Nanobody mutations against an Lrp/AsnC ligand binding domain

The target is an Lrp/AsnC ligand binding domain-containing protein from Phyllobacteriaceae.

Target sequence: MKPVFVQLRCQPGKTYEVADALYKREIASELYSTSGDYDLLLKVYIEDGVDVGKFINDNVANIPGIVRSLTTLTFRAF

Starting nanobody, numbered sequentially along the chain: QVQLVESGGGLVQAEGSLRLSCLVSGDVSFDDYVGWYRQAPGKQREFVARILYLGRAKYADSVRGRFTISKDNSKKTLYLQMGSLQPEDTAVYYCRLDDYDTYWGQGTQVTVSS

Predicted structure:
Amino acid sequence: MKPVFVQLRCQPGKTYEVADALYKREIASELYSTSGDYDLLLKVYIEDGVDVGKFINDNVANIPGIVRSLTTLTFRAF
Amino acid sequence: QVQLVESGGGLVQAEGSLRLSCLVSGDVSFDDYVGWYRQAPGKQREFVARILYLGRAKYADSVRGRFTISKDNSKKTLYLQMGSLQPEDTAVYYCRLDDYDTYWGQGTQVTVSS
């Protein structure tokens, strides 16, 4: 499996609630608070053959308090 | 080269316990995907448990509450503590590690007699 990274922009004051929801959903391999245009950086592993867009929509983007997300696929480590 | 070596399998009576170990060697991050799978005769390999962040773990529903996954980063060893074992838990148990490549161990046999 290749990791997928998701950057999340949260509503003001909602970042910890979103992080707690991600913790409880048992999907996060890593989760960081970040500076800049996004508030959270999420690392997940998605099983081969699963639709990544659907997985993110069903398991991440539906969490209350998320304004927008950016999904980054990875292909290789150097 | 990456190697995963399982140990701790064997024959145990129902309601018994076993502790499986998986020693990981080679140039690979132990902080990525690590987990346990199992394969019963005539069945597809199925997920058992994996490590998540901040002390979390994910379990298959069939083993939740009976099995505990843990790891020791200093020893590069993944553990599976199996309690309240039932005949349905009989399988070959595999350690898995993903670091863009998927690595499997050779498996260790667990047999639970009634």
């Amino acid at each position: 499996m290749k990791p997928v990274f998701v950057q999340l922009r949260c509503q003001p004051g909602k970042t910890y609630e979103v992080a707690d929801a991600l913790y409880k959903r048992e999907i996060a391999s890593e989760l960081y608070s970040t500076s800049g245009d996004y508030d959270l950086l999420l690392k997940v592993y998605i099983e081969d053959g699963v639709d990544v867009g659907k997985f993110i929509n069903d398991n991440v983007a539906n969490i209350p308090g998320i304004v927008r997300s950016l999904t980054t696929l990875t292909f290789r480590a150097f | 080269q990456v190697q995963l070596v399982e140990s701790g399998g064997g024959l145990v009576q129902a309601e018994g316990s076993l502790r499986l170990s998986c020693l990981v060697s080679g140039d690979v991050s132990f902080d990525d995907y690590v987990g346990w799978y199992r394969q019963a005769p005539g069945k597809q390999r199925e997920f058992v448990a994996r490590i998540l962040y901040l002390g979390r773990a994910k379990y298959a529903d069939s083993v939740r509450g009976r099995f505990t996954i843990s790891k020791d980063n200093s020893k590069k060893t993944l553990y599976l503590q199996m309690g309240s074992l039932q005949p349905e838990d009989t399988a070959v148990y595999y350690c898995r590690l993903d670091d863009y490549d998927t690595y499997w161990g050779q498996g260790t046999q667990v047999t639970v007699s009634s």

Every structure and every change in binding here comes from prediction, not measurement.

The first mutant changes Y to L at position 53, in the nanobody's CDR2. The tyrosine lies against the target's Y23, A28, S29, E30 and L31, with a backbone-to-backbone hydrogen bond to A28. It ranks worse than the starting design. Leucine keeps those contacts, although the binder's R56 stops resting against target E26. A smaller, branched side chain probably fills this patch less well than a flat ring.

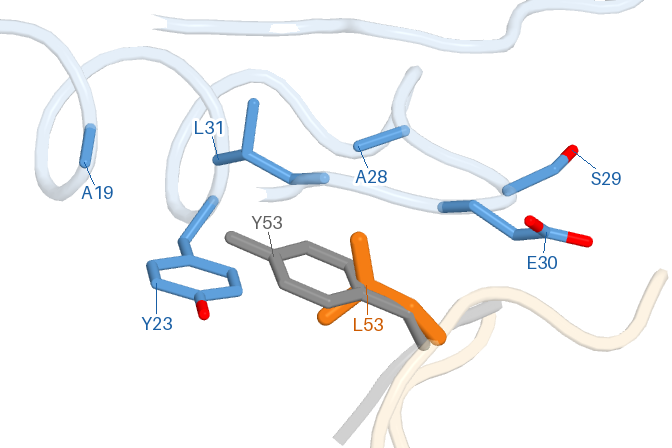
Y to L at position 53 near target Y23 and A28 to L31, with the old side chain gray, the new one orange and target residues blue. Each close-up shows one of several predicted models, with close polar atoms joined by dashes; the description keeps to bonds found in a majority of the models.

Next comes Y to F at position 53, removing only the hydroxyl from the ring that covers target Y23 and A28 to L31. The result ranks worse. Phenylalanine trades packing with S29 for a backbone hydrogen bond, while binder R56 loses its packing with E26 and binder T102 its hydrogen bond to target M1. The hydroxyl may help seat the loop, though it has no identified hydrogen bond of its own.

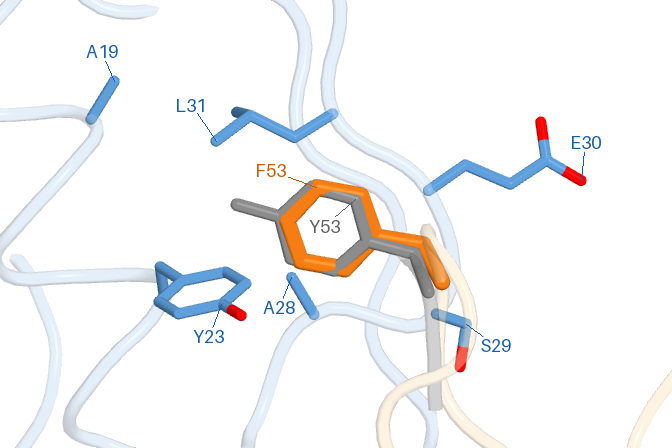
Y to F at position 53, beside target Y23 and A28 to L31.

One residue along, the mutation is L to R at position 54, where leucine only grazes the target's Y23. This mutant ranks better and becomes the running best. Arginine makes fuller contact with Y23, and binder R56 gains a hydrogen bond to the backbone of target K24. The long arginine side chain likely suits an exposed aromatic ring, since it can lie along it while keeping its charge in water.

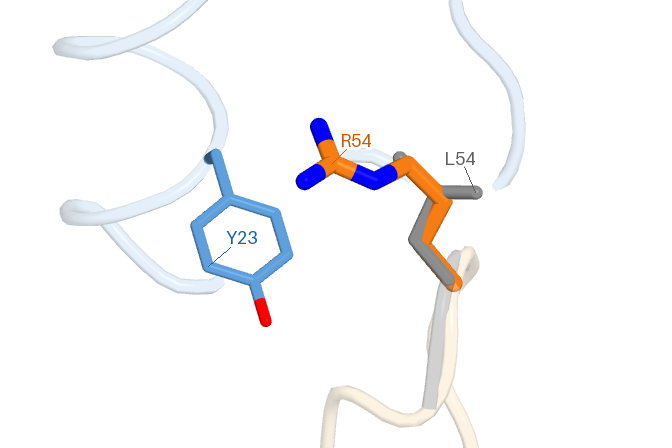
L to R at position 54, beside target Y23.

In CDR1, Y to G at position 33 removes a ring that sits against the target's M1 and Y45. Compared with the running best, it ranks far worse. No reliable bound structure emerges. Glycine presumably leaves those hydrophobic side chains uncovered and loosens the loop.

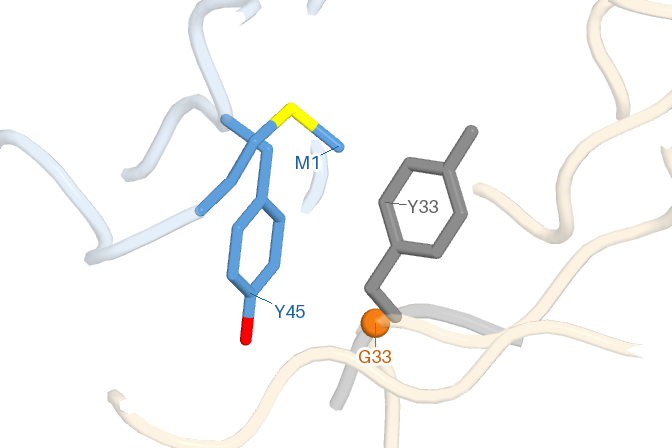
Y to G at position 33, near target M1 and Y45.

Back in CDR2, the mutation is R to N at position 56. This arginine touches target Y23 and E26, forms a salt bridge with E26, and hydrogen bonds to the backbones of Y23 and K24. The mutant ranks far worse, and its placement on the target is uncertain. Asparagine is shorter and neutral, so the loss of the salt bridge may be costly in this background.

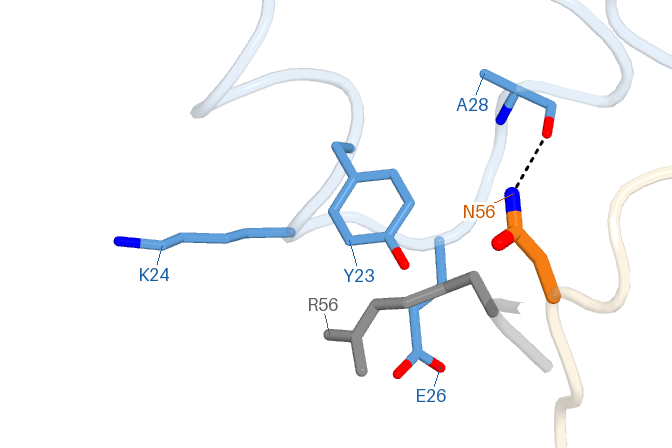
R to N at position 56, near target Y23, K24, E26 and A28.

R to N at position 54 replaces the arginine lying along target Y23. This ranks far worse, with no dependable model of the complex. Asparagine has neither arginine's reach nor leucine's hydrophobic surface, which could leave it little to offer the ring.

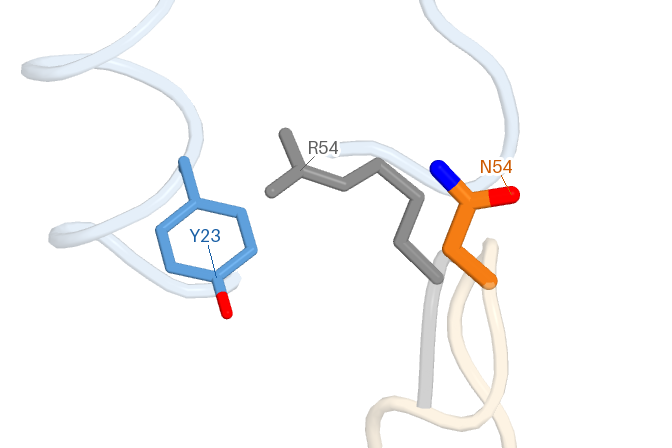
R to N at position 54, beside target Y23.

Another mutant has R to V at position 56, replacing the arginine that engages target Y23, K24 and E26. It ranks far worse than the running best. Valine still touches Y23, but the hydrogen bonds and salt bridge disappear, and binder Y53 loses contact with target E30. Hydrophobic contact alone seems insufficient where the target offers backbone hydrogen bonds.

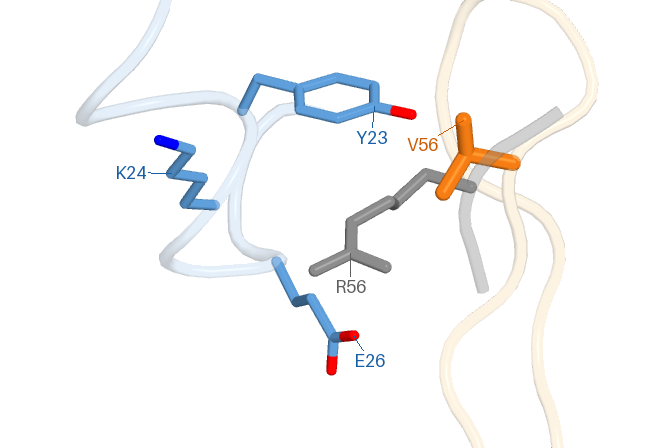
R to V at position 56, near target Y23, K24 and E26.

Y to P at position 53 alters the residue that covers target Y23 and A28 to L31 and pairs with the A28 backbone. The mutant ranks far worse and cannot be placed with confidence. Proline lacks both the aromatic ring and a backbone NH, and its rigidity may distort CDR2.

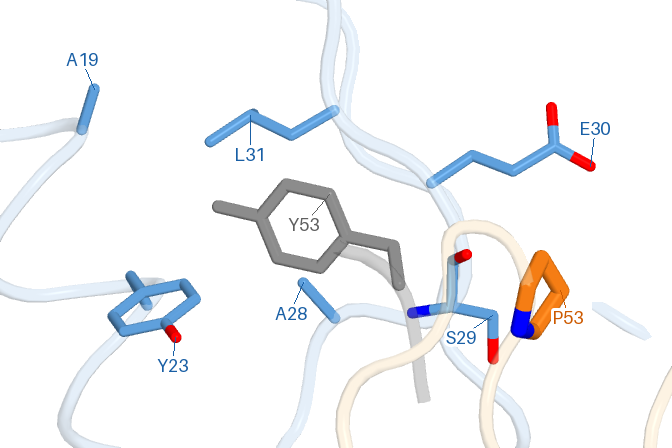
Y to P at position 53, laid onto the earlier design's pose, with target Y23 and A28 to L31.

The next mutation is A to T at position 57, a CDR2 residue that just brushes target E26. It ranks far worse, and the binding arrangement is unresolved. So slight a contact does not explain this, though a branched side chain might disturb the nanobody's local shape.

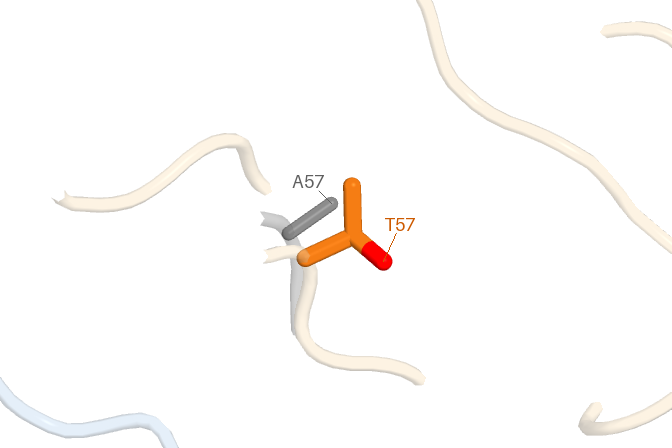
A to T at position 57, with no target residue close enough to be drawn.

One mutant combines Y to G at position 33, R to N at position 56 and, in CDR3, Y to W at position 100. Binder Y33 touches target M1 and Y45, and R56 engages Y23, K24 and E26. Binder Y100 nestles among target K2, P3 and T74 to A77, hydrogen bonding to T74. The combination ranks far worse and yields no trustworthy pose. The mutations at 33 and 56 each ranked far worse alone, so this says little about tryptophan.

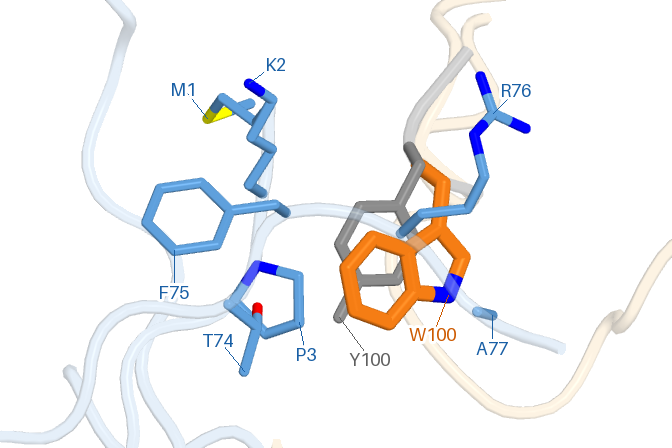
Y to W at position 100, laid onto the earlier design's pose, with target M1 to P3 and T74 to A77.

Another combines Y to A at position 33, R to L at position 50 and Y to D at position 53. The tyrosines cover the target's M1 and Y45 and the patch around A28, respectively, while R50 in CDR2 hydrogen bonds to target S29. Together they rank far worse, with no convincing complex. Lost aromatic surface, a lost hydrogen bond and a new acid near target E30 could all contribute.

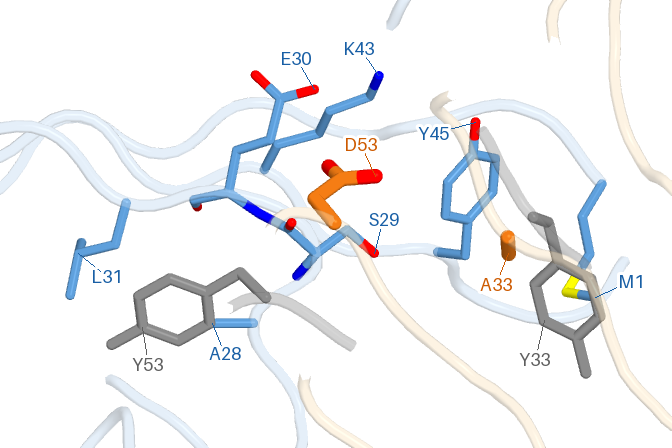
Y to D at position 53 and Y to A at position 33, laid onto the earlier design's pose, with target M1, A28 to L31, K43 and Y45.

Next are D to Y at position 32, Y to Q at position 53 and R to F at position 96. In CDR1, D32 forms a salt bridge with target K43 but sits near the like-charged E30. Binder Y53 covers the A28 patch, and R96 in CDR3 skims target M1. This mutant ranks far worse and has no reliable pose. Losing the salt bridge and the ring at 53 may outweigh any relief from repulsion, but the effects cannot be separated.

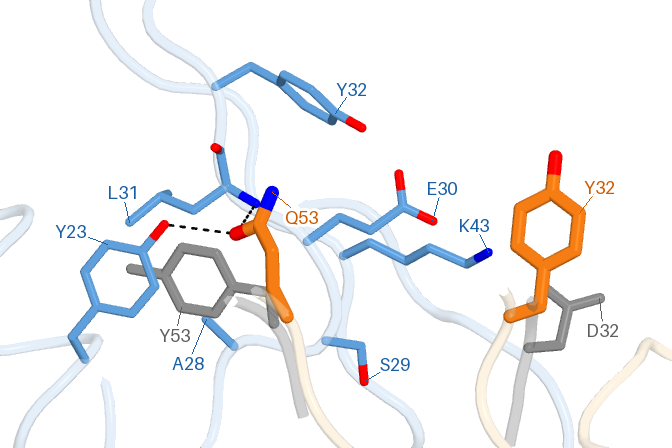
Y to Q at position 53 and D to Y at position 32, near target Y23, A28 to L31 and K43.

A further mutant carries R to L at position 54, Y to W at position 100 and T to S at position 102. Binder R54 rests on target Y23, Y100 sits among K2, P3 and T74 to A77, and T102 in CDR3 now only brushes M1. The set ranks far worse. Leucine still meets Y23 and serine hydrogen bonds to the M1 backbone, but tryptophan loses K2, F75 and the hydrogen bond to T74. Both that looser fit and undoing the favorable mutation at 54 are plausible causes.

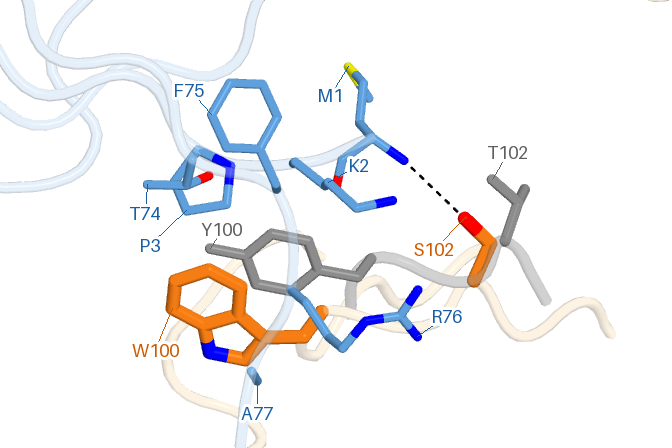
Y to W at position 100 and T to S at position 102, near target M1 to P3 and T74 to A77.

Y to R at position 33 swaps the ring against target M1 and Y45 for a long, charged side chain. It ranks far worse, leaving the pose in doubt. Arginine probably matches this hydrophobic spot poorly, and target K43 nearby may repel it.

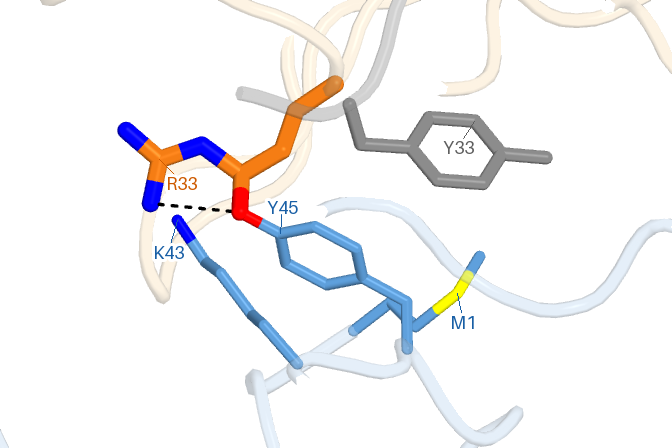
Y to R at position 33, near target M1, K43 and Y45.

Now R to N at position 56 comes with Y to W at position 100 and T to S at position 102. The old residues engage the target at Y23, K24 and E26, at K2, P3 and T74 to A77, and lightly at M1, respectively. This combination ranks better, and all three mutations join R54 in the running best. Asparagine keeps the contact and backbone hydrogen bond with Y23 but gives up K24 and E26. Tryptophan loses only F75 and retains the T74 hydrogen bond, serine bonds to the M1 backbone, and binder R96 settles against M1. Since asparagine alone ranked far worse, as did the CDR3 pair alongside L54 and R56, the gain appears to depend on the combination.

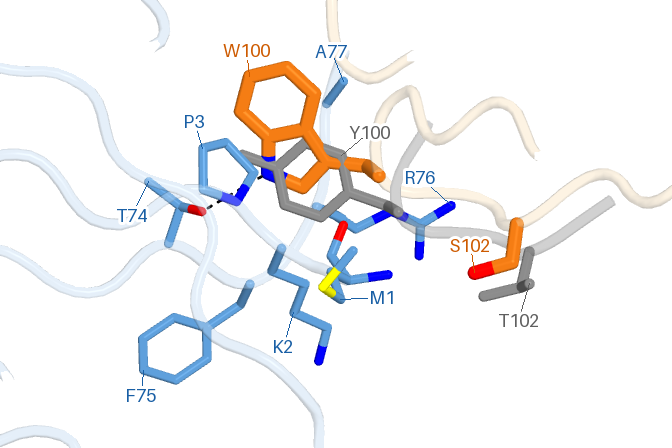
Y to W at position 100 and T to S at position 102, with target M1 to P3 and T74 to A77.

In this new background, Y to G at position 33 again removes the ring against target M1 and Y45. The mutant ranks far worse than the running best. Glycine hardly reaches Y45, binder R50 and Y53 lose target S29, and binder R96 leaves M1. New contacts form, from binder L52 to A28 and through salt bridges from R50 to target E47 and R96 to target D48. They apparently cannot replace the ring's packing.

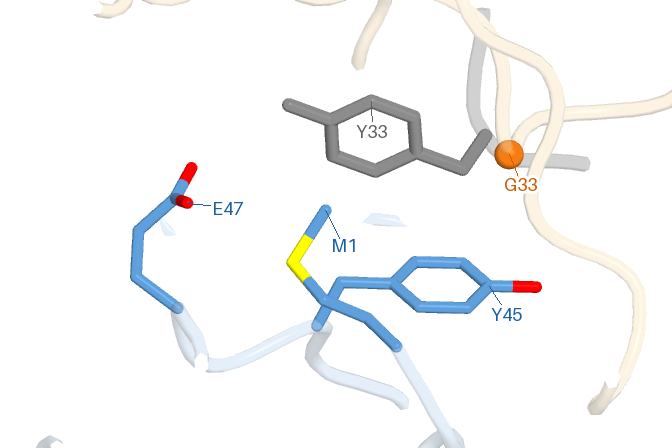
Y to G at position 33, near target M1, Y45 and E47.

W to E at position 100 replaces the ring that touches target K2, P3, T74, R76 and A77 and hydrogen bonds to T74. It ranks far worse. Glutamate keeps only a salt bridge with R76, while binder D32 loses a hydrogen bond to target Y45 and binder R96 loses M1. An exposed charge pair is probably a poor substitute for broad aromatic contact.

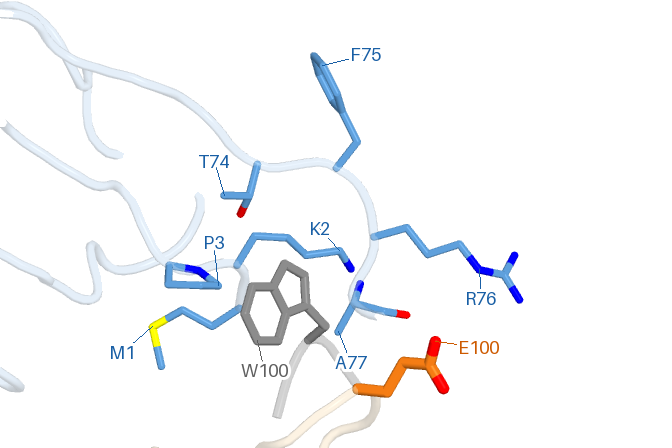
W to E at position 100, near target M1 to P3 and T74 to A77.

Within CDR2, a mutant combines L to I at position 52, N to R at position 56 and A to T at position 57. Binder L52 leans on target E26, N56 touches and hydrogen bonds to Y23, and A57 grazes E26. It ranks far worse, with no credible pose. Threonine at 57 is a suspect, having ranked far worse alone, but the other mutations may contribute.

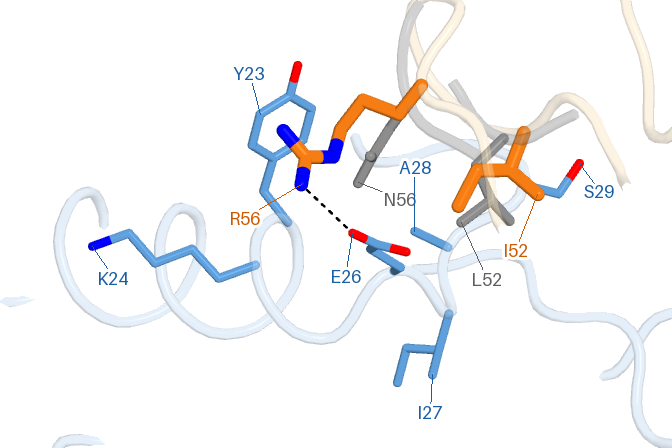
N to R at position 56 and L to I at position 52, near target Y23, K24 and E26 to S29.

The best design overall carries L to R at position 54, R to N at position 56, Y to W at position 100 and T to S at position 102. It ranks far better than the start, and its predicted interface is moderately confident.

Final sequence: QVQLVESGGGLVQAEGSLRLSCLVSGDVSFDDYVGWYRQAPGKQREFVARILYRGNAKYADSVRGRFTISKDNSKKTLYLQMGSLQPEDTAVYYCRLDDWDSYWGQGTQVTVSS

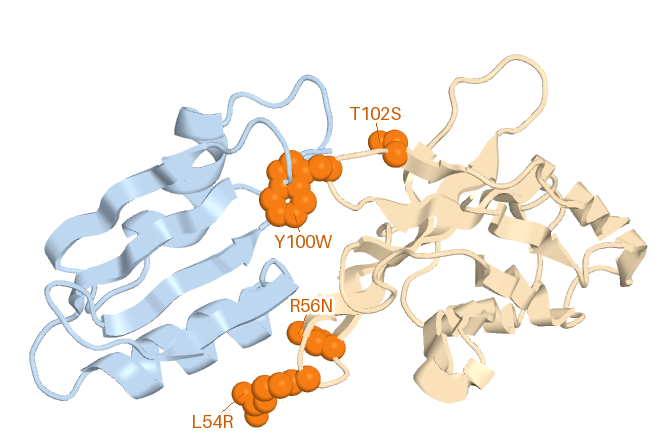
The final complex, with the target pale blue, the binder pale orange and the side chains that differ from the start as orange spheres.

The predictions favor aromatic side chains at the binder's main anchors: Y33 against target M1 and Y45, Y53 across Y23 and A28 to L31, and a large ring at 100 between the target's two ends. Around target Y23, they favor a long arginine at 54 and a hydrogen bond donor at 56, where asparagine is preferred only alongside W100 and S102. The best model also retains polar links from binder D32 to K43, Y37 to E47, R50 to S29, R64 to E26, and D98 and S102 to the M1 backbone, though none is tested alone. The predictions argue against shrinking the aromatic anchors or trading them for charges, and against asparagine at 54, valine at 56 and threonine at 57.